# Substitutions in a helical minibinder against a bacterial phosphatase-domain protein

The target was a tyrosine specific protein phosphatases domain-containing protein from an Acidobacteriota bacterium. The sequence used may represent one domain of it.

Target sequence: MHAIARSLKRAVKGRDRVDTHMGEPEIKIEVASRPEAADILSSPTRCAEVTCLVSIGDLHDQLPAGYDNVPRKLRLLVADVMTEEGATQEDVQQIIRLAESLRLNTGKVLIHCEAGVSRSPAAALIMYACWLGPGHEREAMARVLMQRPVAVPNRRMVALADRLLALRGRLLEVLG

Starting binder, 69 residues: QIERRLYEFLKAYMRLLRQLRRTARRMREARRRGRHHHHHRHRHYRRRIEDIMHYLRALAARMRRMLRQ

Backbone model:
Amino acid sequence: MHAIARSLKRAVKGRDRVDTHMGEPEIKIEVASRPEAADILSSPTRCAEVTCLVSIGDLHDQLPAGYDNVPRKLRLLVADVMTEEGATQEDVQQIIRLAESLRLNTGKVLIHCEAGVSRSPAAALIMYACWLGPGHEREAMARVLMQRPVAVPNRRMVALADRLLALRGRLLEVLG
Amino acid sequence: QIERRLYEFLKAYMRLLRQLRRTARRMREARRRGRHHHHHRHRHYRRRIEDIMHYLRALAARMRRMLRQ
Repeated sequence: MHAIARSLKRAVKGRDRVDTHMGEPEIKIEVASRPEAADILSSPTRCAEVTCLVSIGDLHDQLPAGYDNVPRKLRLLVADVMTEEGATQEDVQQIIRLAESLRLNTGKVLIHCEAGVSRSPAAALIMYACWLGPGHEREAMARVLMQRPVAVPNRRMVALADRLLALRGRLLEVLG
Repeated sequence: QIERRLYEFLKAYMRLLRQLRRTARRMREARRRGRHHHHHRHRHYRRRIEDIMHYLRALAARMRRMLRQ
């Protein structure tokens, strides 16, 4: 059993090296609620570790206190009038582009939404999926849950990412 | 360790309950304003409430599983 698993891992790694080349970046992900993000952003020591802030909310949600303390930001608005179906393809595309741009960075990506349960864990899952590459969707989900046990990733965001990354349903499947 | 994880789940749950209360209040306020598309807005807020309830149920189920271990 263990030897077979090691052999399969080795084969997949070889293919990933050919297909993706980059491997997993050193930058870390932290998923938070808005109040937790505010606590982090208001602490000079903790805020200094934040390379990039991904702030997710609707038109009625407040920005976290300390929002302006991080120069590199992505603010995603899920407008309630336009959101009968949830996130847009462009919202998810922005997350994917951000993940790719961060491959050589260090420090931390702080990703928050209001409760830190659905939208920000989905963004984290999408970023891990980008970095780990095809075939590692279950590992990506494990990373999210290890860091954020309360995570119930937003299915619409994940479905859009699955399509955009051509994962053929494999990313959606890890949500159960 | 389990106490810390349960505390994190309760915090997330309470935040969702607050969001639920705010959404219900906004639905009532939109109704009083008499906007042209108040039927459309009602369905919109109702769907958001249903989404929040879905997340609350999912958190509750995960907490129950955690407590069985």

The site lay mostly on target loops. It combined a largely nonpolar patch (A115, V117, P149, V150 and V152) with an acidic region (D58, D80 and E85), and also included S33, E36, H60 and S118. The binder faced it with two helices.

All structures and binding changes described here were computed predictions, not laboratory measurements. Each round made one substitution in the current lead, meaning the best design so far, and compared the variant with it.

1. R26Q replaced an arginine in the binder's first helix that rested against target H60. In this variant, the interaction with the target was predicted to weaken, and the starting design remained the current lead. No reliable bound arrangement emerged, so the new contacts were unknown. Glutamine may have offered too little reach or surface to cover the histidine ring.

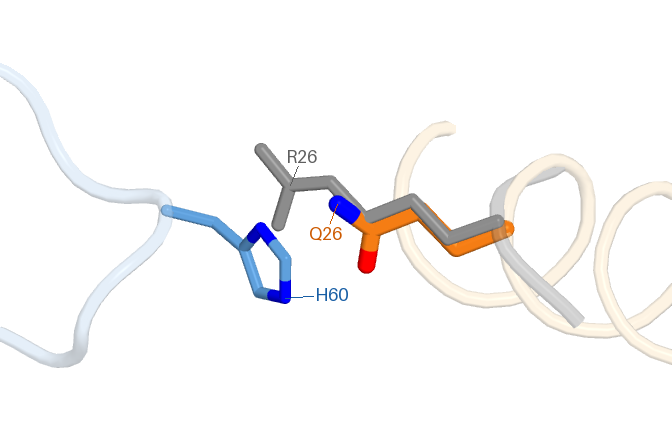
Binder substitution R26Q is overlaid on the earlier design's pose near target H60, with the old side chain in gray, the new one in orange and target residues in blue. Throughout, dashed lines are the polar contacts of just the one model drawn; the description keeps to bonds found in a majority of the models.

2. A12F put an aromatic ring in the first helix, where the binder's alanine touched target V150. The variant was predicted to bind more loosely than the current lead and was set aside. It could not be placed on the target with confidence. An alanine in direct contact often marks a close approach between two surfaces, which suggested that the ring had no room.

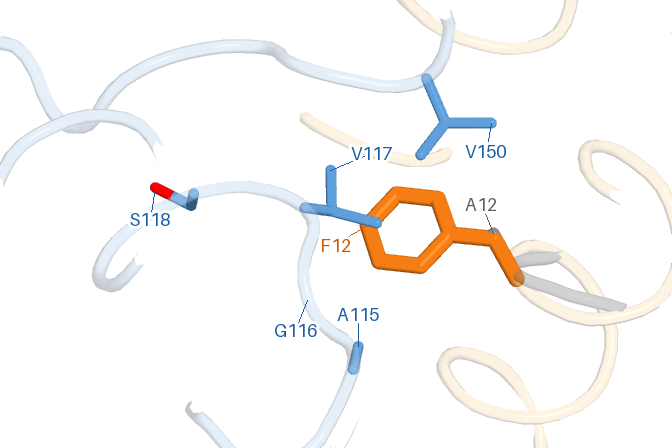
Binder substitution A12F is overlaid on the earlier design's pose near target A115, V117 and V150.

3. L59Y changed a leucine in the binder's second helix that also lay against target V150. With tyrosine in place, the modelled binder appeared to underperform the current lead, so leucine stayed. The variant's position on the target was uncertain. A longer, more rigid side chain ending in a hydroxyl may have fitted poorly beside the nonpolar valine.

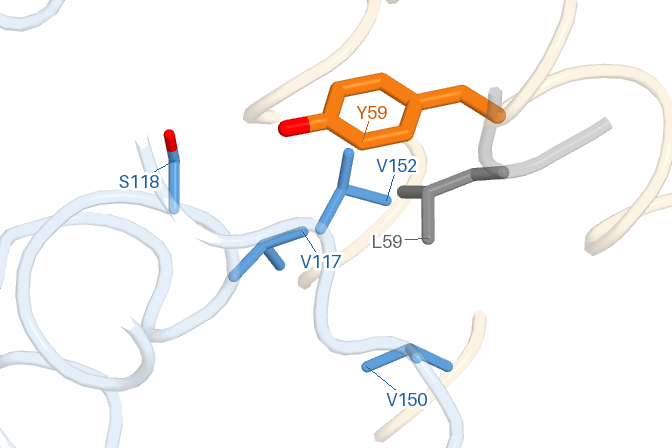
Binder substitution L59Y is shown with target V117, S118, V150 and V152.

4. D51N turned a second-helix aspartate, which had no consistent target contact, into its neutral amide. Predicted binding improved greatly, and the variant became the current lead. Binder N51 hydrogen-bonded to the backbone of target D80 and leaned on M82. Elsewhere, binder Y55 gained contact with target V117, while binder A58 lost contact with V152. The substitution probably helped in two ways: it removed a negative charge near an acidic loop, and it supplied a hydrogen-bond donor that aspartate lacked.

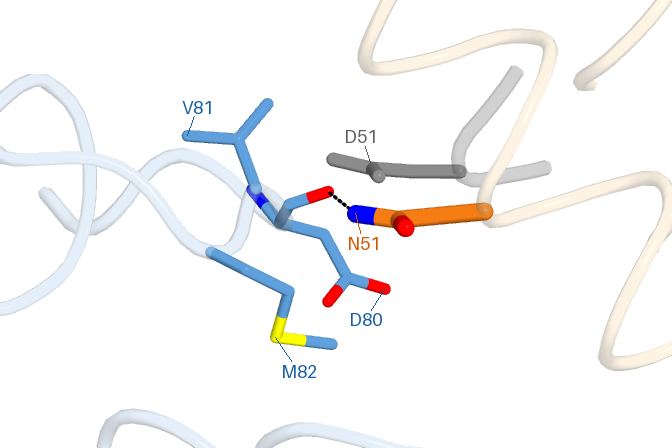
Binder substitution D51N is shown with target D80, V81 and M82.

5. Y55F removed the hydroxyl from a second-helix tyrosine. In the current lead, that tyrosine hydrogen-bonded to target D80 and S118 and lay against both, as well as V117 and V152. The computed verdict on binding was much worse, and the substitution was dropped. No dependable complex was predicted. Because only the hydroxyl differed, the result suggested that hydrogen bonding mattered here and that a ring alone was insufficient.

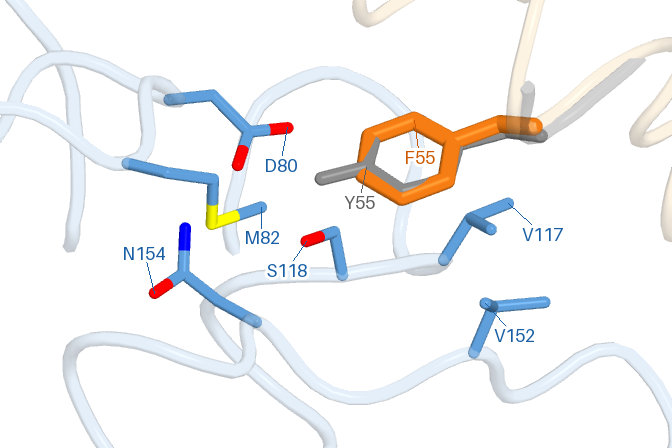
Binder substitution Y55F is shown with target D80, V117, S118 and V152.

6. L16V shortened a first-helix leucine that touched target A115 and V117. Introducing valine impaired predicted binding, so leucine was retained. Binder V16 still met V117 but no longer reached A115, while binder A58 regained contact with target V152. Valine's shorter reach may have left the nonpolar patch less well covered, and its branching near the backbone is also less favorable in a helix.

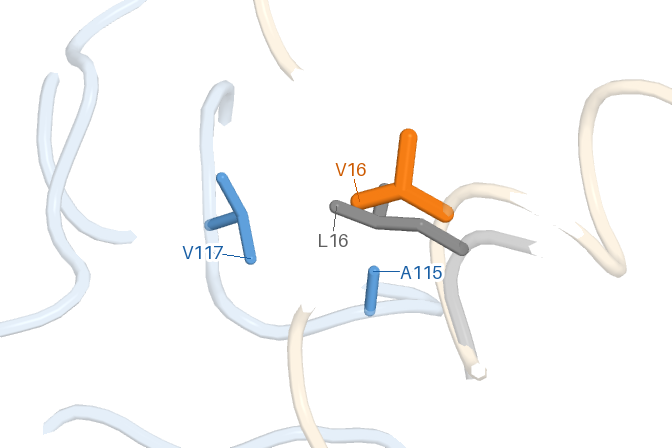
Binder substitution L16V is shown with target A115 and V117.

7. Y55Q placed a flexible amide where the binder's tyrosine hydrogen-bonded to target D80 and S118 and touched V117 and V152. The modelled interaction was strengthened, and this variant, carrying D51N+Y55Q, became the current lead. Binder Q55 kept a hydrogen bond to D80 and lay against V117, S118 and V152. Binder N51 added a hydrogen bond to the D80 side chain but left M82. Target E85 gained a hydrogen bond with binder H40 and lost a salt bridge with binder R47, and binder A58 met target V152. Glutamine seemed to preserve the useful polar link while letting the helix settle differently, making the ring dispensable.

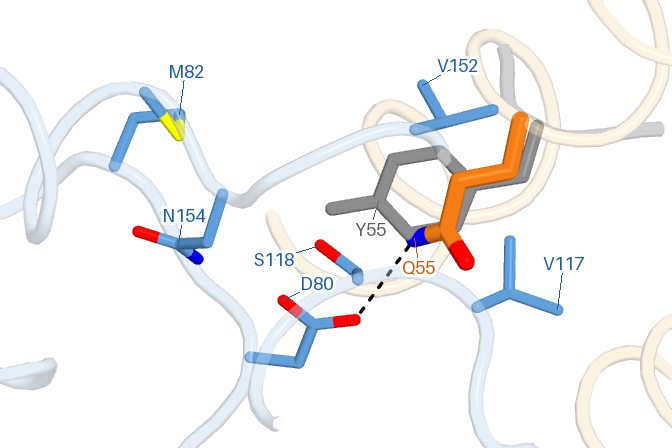
Binder substitution Y55Q is shown with target D80, M82, V117, S118 and V152.

8. R15A trimmed a first-helix arginine that lay along target S33 and A115. Predicted binding was on par with the current lead, which stayed unchanged. Binder A15 kept the A115 contact, and binder K11 formed a salt bridge with target E36. Either the long arginine side chain contributed little, or the new charge pair made up for its removal.

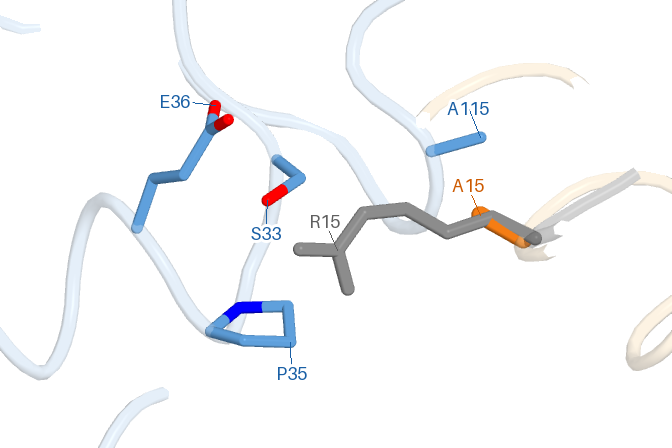
Binder substitution R15A is shown with target S33, P35, E36 and A115.

9. Q55K introduced a positive charge where the binder's glutamine hydrogen-bonded to target D80 and touched V117, S118 and V152. With lysine in place, the binder was predicted to fall far short of the current lead, and glutamine stayed. Binder K55 formed a salt bridge with D80 but kept only V117 among the other three neighbors. Binder L16 lost contact with target V117, while binder H40 lost its hydrogen bond to target E85 and binder H44 no longer rested against it. One complementary charge pair apparently could not repay a poorer fit across both helices.

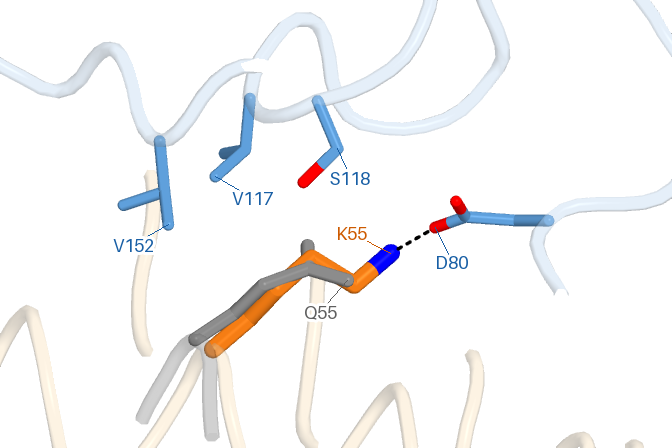
Binder substitution Q55K is shown with target D80, V117, S118 and V152.

10. R26W put tryptophan in place of the first-helix arginine beside target H60. The prediction pointed to little change in affinity, and the substitution was not carried forward. Binder W26 maintained the H60 contact. Taken with the glutamine result, which came from an earlier lead, this suggested that a large side chain with a flat face mattered more here than positive charge.

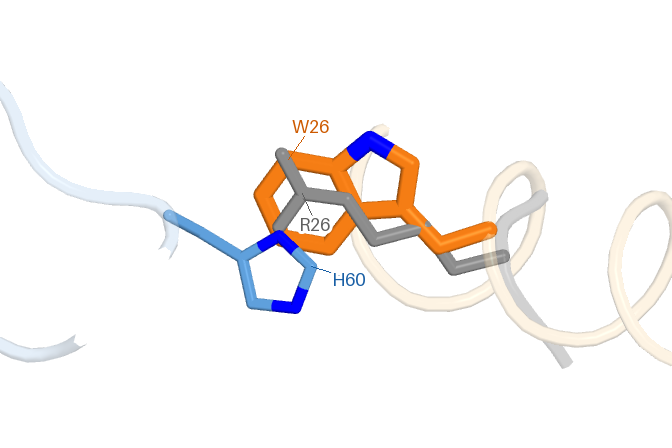
Binder substitution R26W is shown with target H60.

11. A12L placed a branched aliphatic side chain at the first-helix alanine facing target V150. Predicted binding worsened sharply, and alanine was kept. The variant had no trustworthy placement from which to read contacts. As with phenylalanine, crowding was the likely cause, since a hydrophobic residue can only benefit from a hydrophobic neighbor if there is space between them.

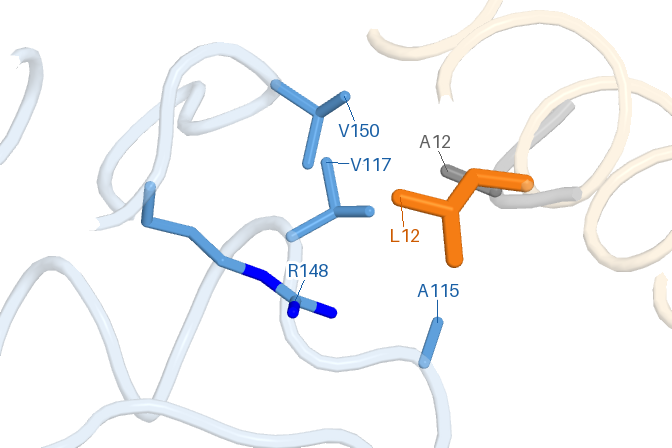
Binder substitution A12L is shown with target A115, V117, R148 and V150.

12. A12G removed the methyl group with which the same binder alanine touched target V150. Once glycine was introduced, the computed verdict was weaker binding, and the current lead stood. Binder G12 only grazed target V117 and V150. Binder L59 gained contact with target V152, and binder E8 was no longer close to target E36. Glycine probably sacrificed both a snug contact and some helix stability, leaving alanine the best fit of the sizes tried.

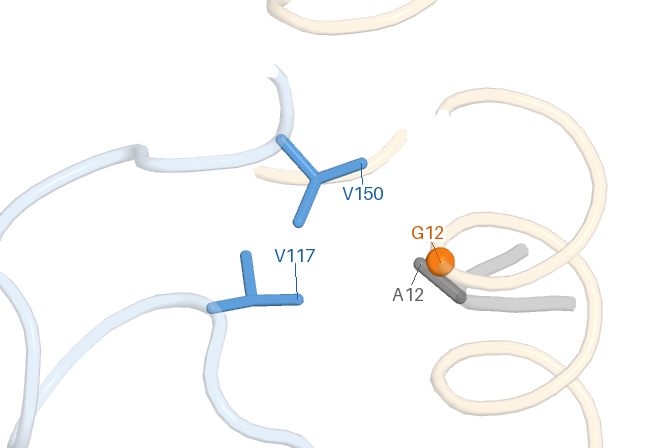
Binder substitution A12G is shown with target V117 and V150.

13. E8L replaced a first-helix glutamate that sat near another negative charge, target E36. In this variant, the predicted interaction was preserved, and the current lead did not change. Binder L8 made only glancing contact with target V150. The apparent repulsion may have cost little, perhaps because the two acids were exposed and free to move apart.

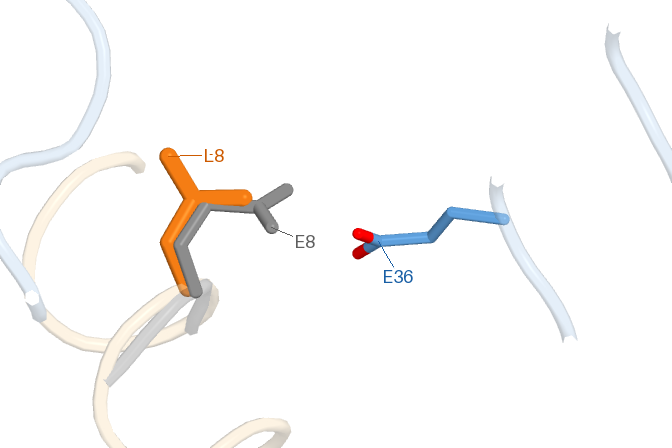
Binder substitution E8L is shown with target E36.

14. E8T exchanged that same binder glutamate near target E36 for a small polar residue. The variant was expected to bind about as tightly as the current lead and was not adopted. Binder T8 scarcely reached target V150, and binder H40 lost its hydrogen bond to target E85. Similar outcomes for acidic, nonpolar and polar side chains suggested that position 8 was peripheral.

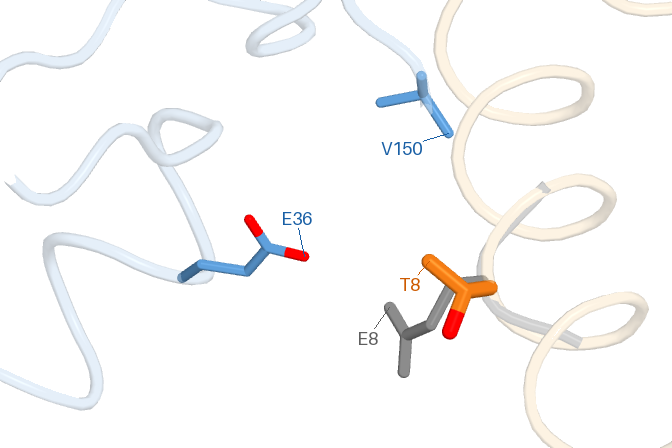
Binder substitution E8T is shown with target E36 and V150.

15. N51I put a nonpolar side chain in the second helix, where asparagine touched target D80 and hydrogen-bonded to both its backbone and its side chain. With isoleucine in place, the binder trailed the current lead in predicted binding, so asparagine stayed. Binder I51 lay against target D80 and M82, and binder Q55 gained a hydrogen bond to target S118. These contacts apparently did not replace the amide's hydrogen bonds, which implied that asparagine offered more than the absence of charge.

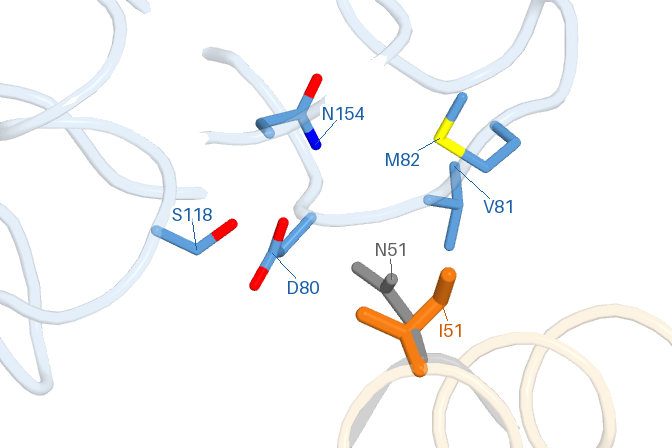
Binder substitution N51I is shown with target D80, V81, M82 and S118.

16. F9V shrank a first-helix phenylalanine that covered target P149 and V150. The prediction flagged a large loss of affinity, and the substitution was rejected. Binder V9 still touched both residues, so its contact partners alone did not explain the drop. Elsewhere, binder R15 left target S33 and hydrogen-bonded to the A115 backbone, and binder L59 met target V152. Binder H40 lost its bond to target E85, and binder E8 parted from target E36. The broad ring may have buried more surface and steadied the binder's overall position.

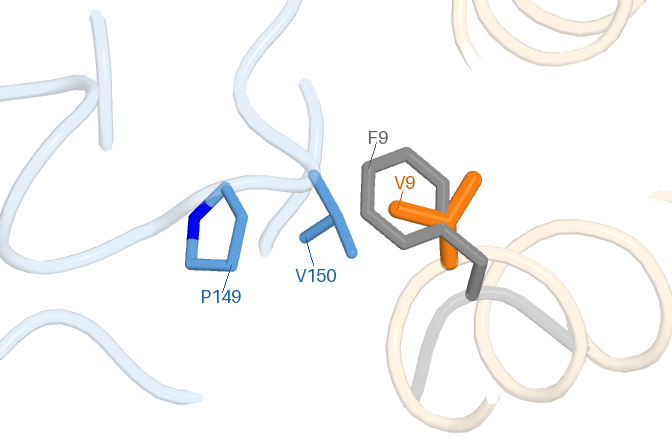
Binder substitution F9V is shown with target P149 and V150.

The best design overall was D51N+Y55Q, from round 7. It was predicted to bind far better than the starting design, and its interface was modelled with confidence.

Final binder: QIERRLYEFLKAYMRLLRQLRRTARRMREARRRGRHHHHHRHRHYRRRIENIMHQLRALAARMRRMLRQ

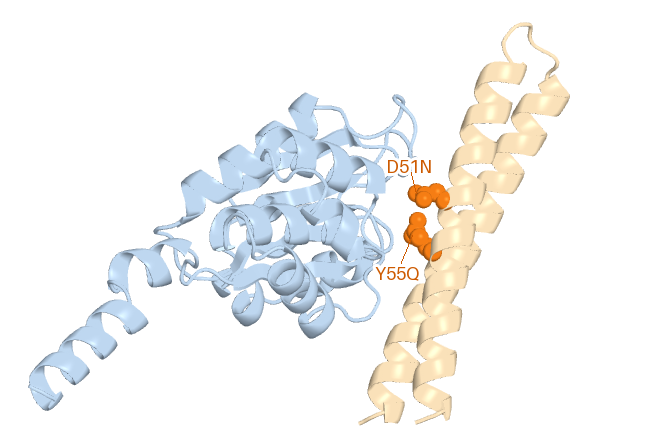
The whole final complex is shown with the target in pale blue, the binder in pale orange and the side chains that differ from the start as orange spheres.

Against this target, the predictions favored neutral hydrogen-bonding side chains facing target D80, with asparagine at binder position 51 and glutamine at 55. They disfavored aspartate or isoleucine at 51 and, strongly, phenylalanine or lysine at 55. On the nonpolar patch, they favored closely matched sizes: an aromatic ring at binder position 9 over target P149 and V150, alanine at 12 against V150, and leucines at 16 and 59 against V117 and V150, respectively. The changes to avoid there were valine at 9 or 16, tyrosine at 59, and either added bulk or glycine at 12.

Binder position 26 appeared to need a large side chain against target H60, with arginine and tryptophan serving about equally, while positions 8 and 15 tolerated the substitutions tried. Other modelled contacts, including the salt bridge from binder R48 to target D58 and the hydrogen bonds from binder R62 to the backbone of target P149 and A151, came from positions that were never varied, so their importance remained untested.